The starting design was a nanobody of 123 residues, modelled against a DUF2795 domain-containing protein from Haloferacales. Its three complementarity-determining regions (CDRs) lay across a short strand of the target, the helix that follows it and several neighbouring loops.

Target sequence: MSERVKLSRVESTFERLDYPVTRDDAAAEFADVTLLLANGEANLGELVSELGSDAFHGPDELFDELQNVLPVEAVGEPGQSDGDA

Starting nanobody sequence: EVQLVESGGGLVQPGGSLRLSCAASGFTFRGKYMSWVRQAPGKGLEWIGRISSTGDTNYNPSLKSLVTISRDNSKNTLYLQMNSLRAEDTATYYCARHRLIVTGGTLRDLDYWGQGTTVTVSS

This is the structural model for those sequences.
Amino acid sequence: MSERVKLSRVESTFERLDYPVTRDDAAAEFADVTLLLANGEANLGELVSELGSDAFHGPDELFDELQNVLPVEAVGEPGQSDGDA
Amino acid sequence: EVQLVESGGGLVQPGGSLRLSCAASGFTFRGKYMSWVRQAPGKGLEWIGRISSTGDTNYNPSLKSLVTISRDNSKNTLYLQMNSLRAEDTATYYCARHRLIVTGGTLRDLDYWGQGTTVTVSS
């Protein structure tokens, strides 16, 4: 039914988009995808729709922006946000 | 503005059934996980269950046989079906939205709540 993708695999999942892509089109592509996080899960399309940029030029840019909105406990490595500010 | 408006509450006889609705507005309903919570008079909050953005449900084990949660994303509406109701099911029932990241917590993940609808199970 719905696709489930680990955070460690999400950048490769973003490769299926045709870049450049708008935020709205990227969000629509992933509306039925569940992102698996260290501390839980989220709808991937909904996460993408909350990002600040209105367009993305590659999967690395989209992934970087996604990581910027995730809390440290979702990423699975304790202390990274605490220490790196 | 985020709004959650519950309806369908009222008086029901023991053994009866009732379906509650929750109308959502002001956010992208289809992308959000949603929960039902209840509070009996003089008691604490009791989480009933949640439904994912794609329709997968998880229930409080003590209530699983009583309830079914569903959603209609085309109508921005969340539903709670309750069956075989007893006097102890008398409560105010709340619709609530989960925050963006759903951690398996129950009440702590909920960032917006409706005003509630009251169900009274009595002869």

Residues are numbered sequentially along each chain, without an antibody numbering scheme. All structures and outcomes were computed rather than measured, so every effect on binding should be read as a prediction.

The target's strand held the binder through hydrogen bonds. Its Glu41 bonded to Tyr33 of CDR1 and, backbone to backbone, to Val102 of CDR3, while its Asn43 bonded to Ser53 of CDR2. On the helix, target Glu46 formed a salt bridge with binder Lys32, and binder Leu100 rested against Glu46 and Leu47. Among the target's loops, Leu37 met binder Ile101, Asn39 met binder Thr103, and Ser2 and Asp32 met binder Thr54.

## Mutant 1: Leu100→Ile

With Leu100→Ile, the binder was predicted to hold the target more avidly than the starting design did. The leucine in CDR3 had lain against Glu46 and Leu47 of the target helix, and isoleucine kept both contacts while also reaching Glu50. The two side chains are hydrophobic isomers, but isoleucine branches nearer the backbone. That shape may have suited the helix surface better, although the added contact was not necessarily the cause. This mutant became the current lead.

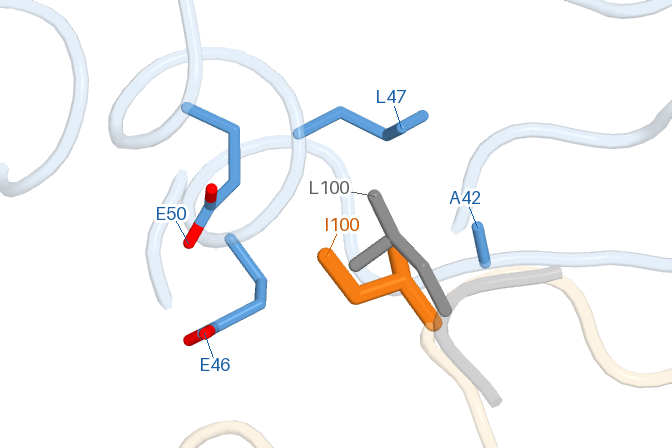
Leu100→Ile, with the old side chain in gray, the new one in orange, and target Ala42, Glu46, Leu47 and Glu50 in blue. The close-ups each come from a single predicted structure, whose polar contacts are dashed; the text counts only contacts that most of the models share.

## Mutant 2: Gly31→Lys

Gly31→Lys, applied to the current lead, yielded what was predicted to be a looser binder. The glycine in CDR1 had only grazed target Asn43 and Glu46. A positive charge near a glutamate can look attractive, but the lysine mutant could not be placed reliably, so no contacts were available to explain the loss. Glycine was retained.

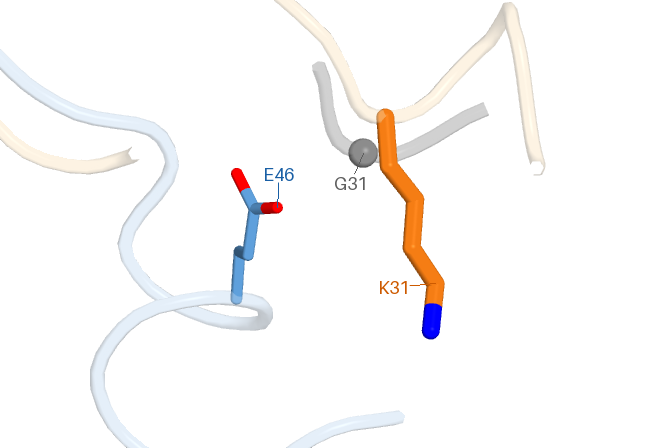
Gly31→Lys, shown with target Glu46.

## Mutant 3: Ile101→Tyr

The Ile101→Tyr variant showed far poorer predicted binding. In the current lead, this CDR3 isoleucine nestled against target Leu37 and Pro71, a nonpolar patch formed by two loops. With tyrosine, the modelled arrangement became uncertain. A rigid ring tipped with a hydroxyl may have been a poor match for a site that accepted a compact aliphatic group, and the mutation was dropped.

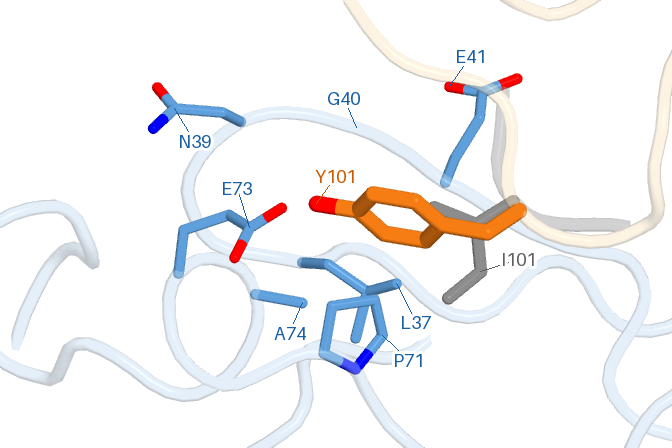
Ile101→Tyr, shown with target Leu37, Asn39, Gly40, Glu41, Pro71, Glu73 and Ala74.

## Mutant 4: Ser53→Met

Taken on its own, Ser53→Met appeared to disfavor binding strongly in the model. The CDR2 serine had sat against target Asn43 and hydrogen-bonded to it, whereas the mutant had no dependable position on the target. Methionine lacks a hydroxyl and needs more room, so it plausibly both removed the bond and crowded the strand. The lead kept its serine.

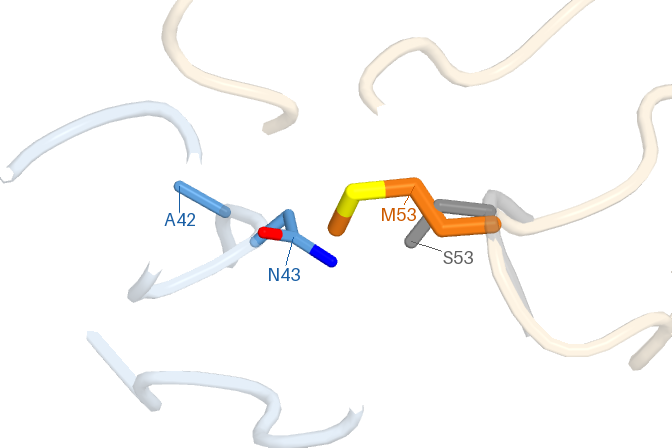
Ser53→Met, with the variant laid onto the earlier design's pose, shown with target Ala42 and Asn43.

## Mutant 5: Thr103→Glu

When Thr103→Glu was applied, predicted binding went down sharply. The threonine in CDR3 had leaned on Asn39 in a target loop, and no trustworthy arrangement emerged for the glutamate. A longer, negatively charged side chain may have been hard to accommodate so close to an acidic target, though length and charge could not be separated as causes. The mutant was set aside.

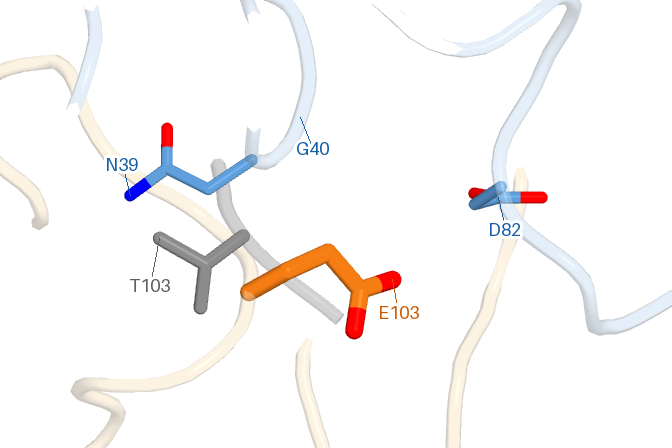
Thr103→Glu, shown with target Asn39, Gly40 and Asp82.

## Mutant 6: Thr106→Asp

With Thr106→Asp, the binder was expected to bind more avidly. Neither residue at this CDR3 position made a persistent contact with the target, so the contacts did not explain the gain. An effect on the conformation of the loop was one untested possibility. The mutation joined Ile100 in the current lead.

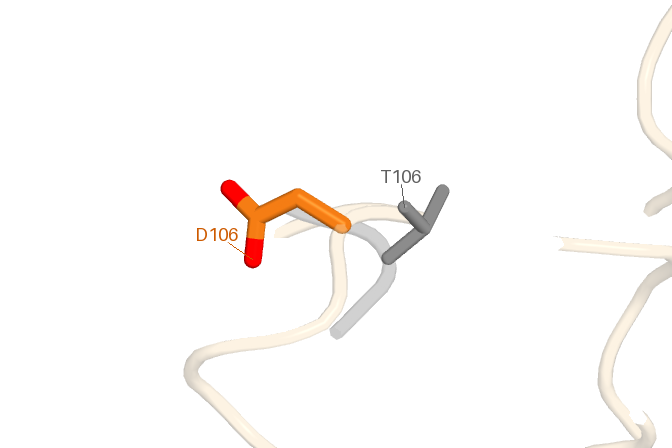
Thr106→Asp, with no target residue near enough to be drawn.

## Mutant 7: Gly55→Asp

Gly55→Asp yielded a binder predicted to be about equivalent to the current lead. This CDR2 position had no lasting contact with the target before or after the mutation, which was consistent with its tolerating both a side chain and a charge. The mutation was not carried forward.

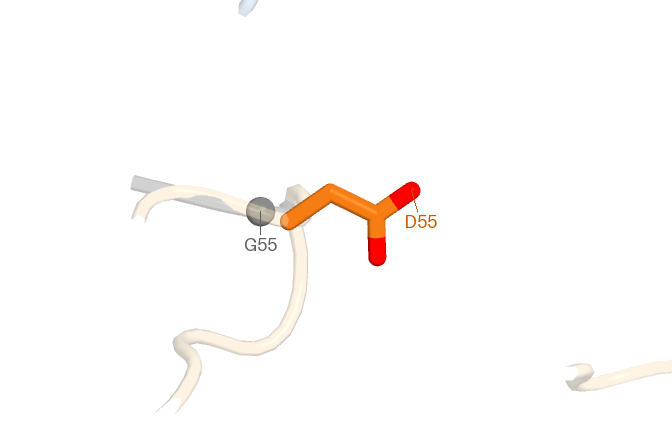
Gly55→Asp, with no target residue close enough to appear.

## Mutant 8: Gly31→Phe

The Gly31→Phe variant showed better predicted binding. Where glycine had merely brushed target Asn43 and Glu46, the phenyl ring settled against the target's Ala31, in a loop, and its Gly45 and Glu46, in the helix. Alanine and glycine leave a surface that a broad ring can approach closely, and covering it probably supplied the gain. Binder Ile100 lost its contact with target Glu50, but the balance was still favorable. The current lead now carried Phe31, Ile100 and Asp106.

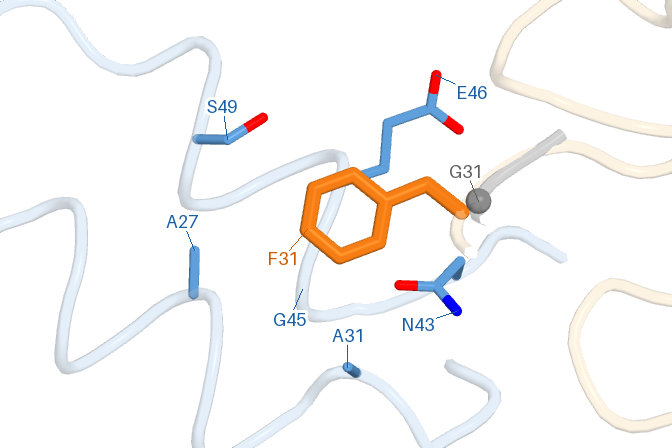
Gly31→Phe, shown with target Ala27, Ala31, Asn43, Gly45, Glu46 and Ser49.

## Mutant 9: Ile101→Glu

By itself, Ile101→Glu appeared to weigh heavily against binding in the prediction. Isoleucine had touched both Leu37 and Pro71 of the target. Glutamate kept the first contact, lost the second and brought its negative charge near target Glu73. Poorer coverage of the nonpolar patch, compounded by repulsion, was the likely explanation. The lead was unchanged.

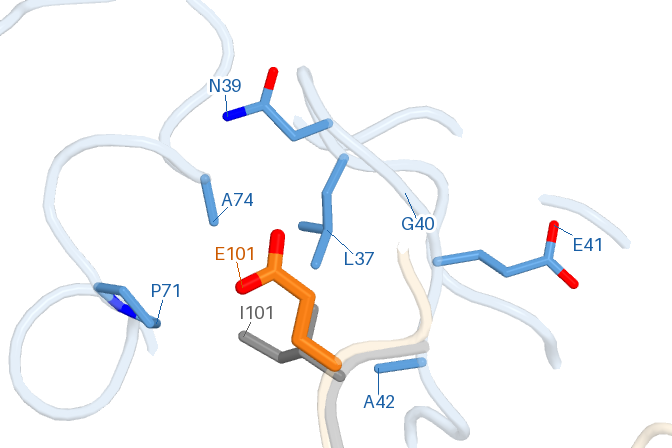
Ile101→Glu, shown with target Leu37, Asn39, Gly40, Glu41, Ala42, Pro71 and Ala74.

## Mutant 10: Phe31→Val

When Phe31→Val was introduced, computed binding went down. Valine lay against target Asn43 and Glu46 but no longer reached the target's Ala31 and Gly45, which the ring had covered. Hydrophobic character alone therefore seemed insufficient to match phenylalanine, whose reach and flat face probably mattered. Phe31 stayed in the lead.

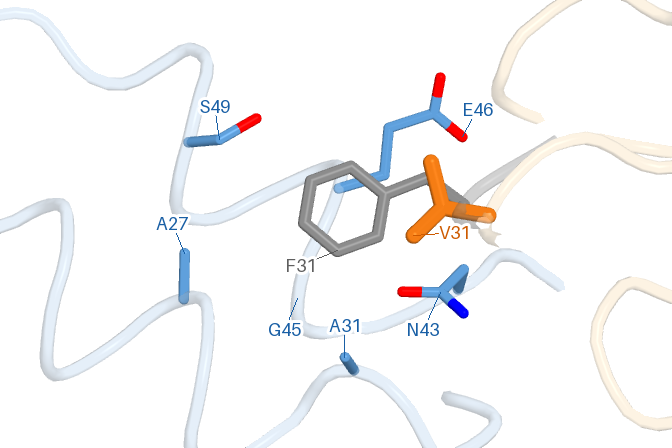
Phe31→Val, shown with target Ala27, Ala31, Asn43, Gly45, Glu46 and Ser49.

## Mutant 11: Ile101→Asn

With Ile101→Asn, the binder was predicted to bind far less avidly. Isoleucine's fit against target Leu37 and Pro71 gave way to an arrangement too uncertain to interpret. Asparagine is uncharged and not bulky, so excess size and charge could not account for every loss at this position. Together with the tyrosine and glutamate mutants, it suggested that the patch needed a nonpolar, aliphatic partner. Isoleucine was kept.

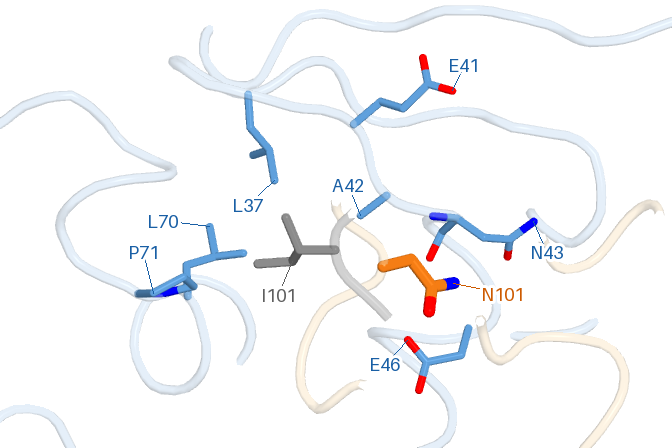
Ile101→Asn, shown with target Leu37, Glu41, Ala42, Asn43, Glu46, Leu70 and Pro71.

## Mutant 12: Lys32→Asn

Lys32→Asn, applied to the current lead, yielded a much looser binder in the model. The CDR1 lysine had lain along target Glu46 and formed a salt bridge with it, whereas the shorter, neutral asparagine offered it only a hydrogen bond. Binder Ile100 regained its contact with target Glu50, but this did not make up the difference. The charge pair thus appeared to be an important anchor, and the lysine was retained.

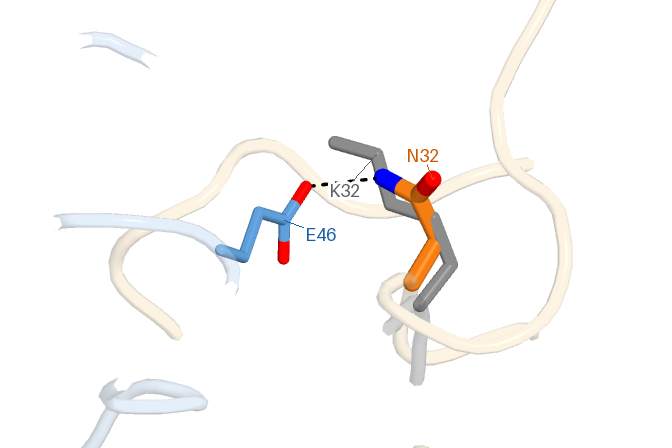
Lys32→Asn, shown with target Glu46.

## Mutant 13: Val102→Tyr

The Val102→Tyr variant showed much poorer computed binding. The backbone hydrogen bond between this CDR3 residue and target Glu41 survived, and the tyrosine even added packing against that glutamate. These contacts did not account for the loss, although the larger side chain might have strained the loop. Added contact was evidently no guarantee of improvement, and valine remained.

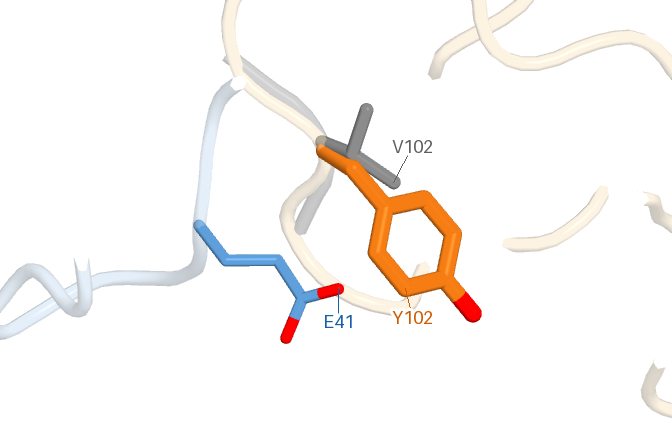
Val102→Tyr, shown with target Glu41.

## Mutant 14: Arg30→Trp

Taken alone, Arg30→Trp was predicted to disfavor binding strongly. The CDR1 arginine had only skimmed target Ala28, Ala31 and Asn43, while tryptophan pressed against the target's Ala31. So modest a change in contacts gave no clear reason for so large an effect. Removing a positive charge may have weakened longer-range attraction to the acidic target. The mutation was discarded.

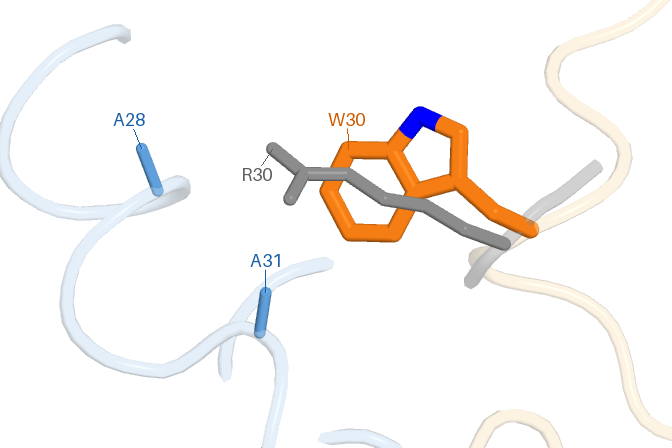
Arg30→Trp, shown with target Ala28 and Ala31.

## Mutant 15: Thr103→Pro

Once Thr103→Pro was applied, predicted binding fell steeply. Threonine's close contact with target Asn39 dwindled to a glancing touch on Asn39 and Gly40. Proline restricts the backbone and lacks a hydroxyl, so it may have altered how CDR3 met this loop. Since glutamate had also fared badly, the site seemed to prefer a small, neutral, polar residue. The lead kept its threonine.

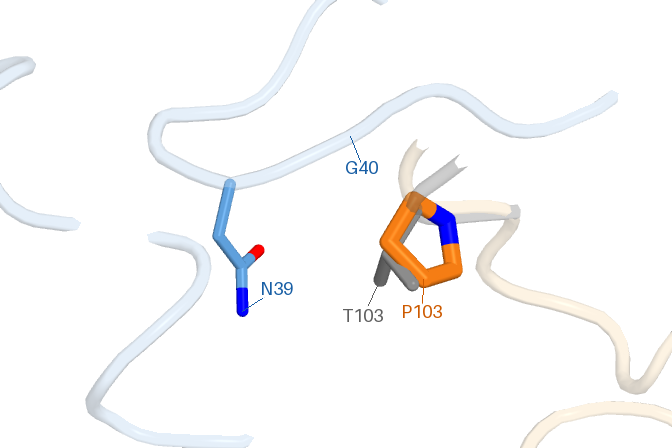
Thr103→Pro, shown with target Asn39 and Gly40.

## Mutant 16: Ile100→Met

With Ile100→Met, the binder was expected to bind about as well as before. Methionine preserved isoleucine's contacts with target Glu46 and Leu47 and extended to Glu50. Reaching Glu50 therefore seemed worth little in itself, or else its value was offset by the cost of ordering a more flexible side chain. Isoleucine was retained.

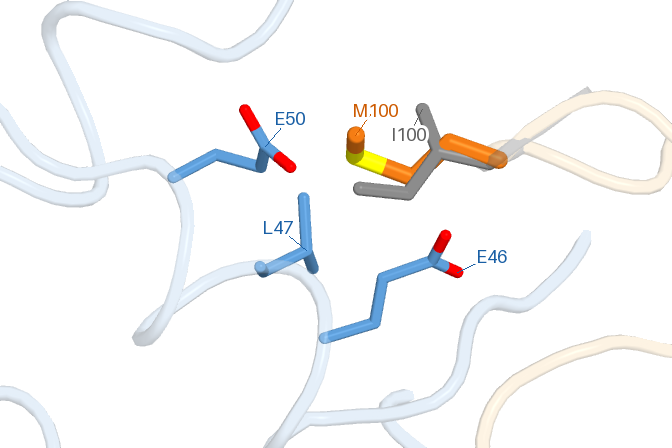
Ile100→Met, shown with target Glu46, Leu47 and Glu50.

## The final design and the target's preferences

The best design overall was Gly31→Phe/Leu100→Ile/Thr106→Asp, obtained as mutant 8. It was predicted to bind far better than the starting design, and its interface was modelled with confidence.

Final nanobody sequence: EVQLVESGGGLVQPGGSLRLSCAASGFTFRFKYMSWVRQAPGKGLEWIGRISSTGDTNYNPSLKSLVTISRDNSKNTLYLQMNSLRAEDTATYYCARHRIIVTGGDLRDLDYWGQGTTVTVSS

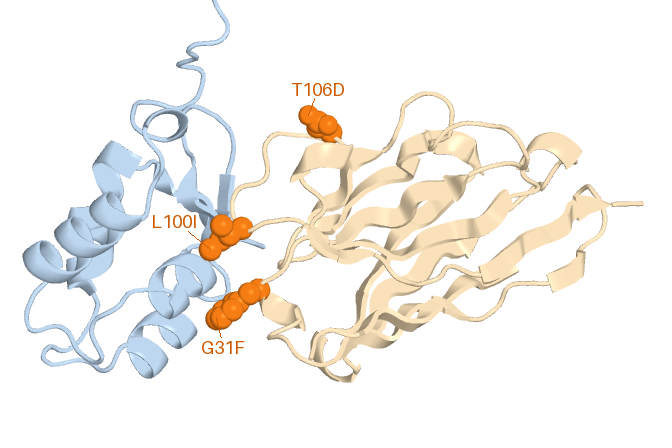
The whole final complex, with the target in pale blue, the binder in pale orange and the side chains from Gly31→Phe/Leu100→Ile/Thr106→Asp as orange spheres.

Along the target's strand, the predictions favored a binder with closely fitted hydrogen bonds: Tyr33 and the backbone of Val102 to target Glu41, and the small Ser53 to target Asn43. In the final model, binder Thr54 and Asp56 also bonded to target Ser2, though these two positions, like Tyr33, were never varied.

At the helix, the predictions favored a positive side chain at binder position 32 to pair with target Glu46, an aromatic ring at 31 to cover target Ala31, Gly45 and Glu46, and isoleucine or methionine at 100 against target Glu46 and Leu47. At the loops, they favored isoleucine at 101 for target Leu37 and Pro71, and threonine at 103 for target Asn39. Binder Arg30 and Asp106 were also preferred, for reasons the contacts did not reveal.

The changes to avoid, by the same predictions, were replacing the binder's positive residues at 30 and 32, putting polar or charged groups at 101, enlarging the side chains at 53 and 102, and placing glutamate or proline at 103. Lysine or valine at 31 was less damaging, but neither matched the aromatic ring.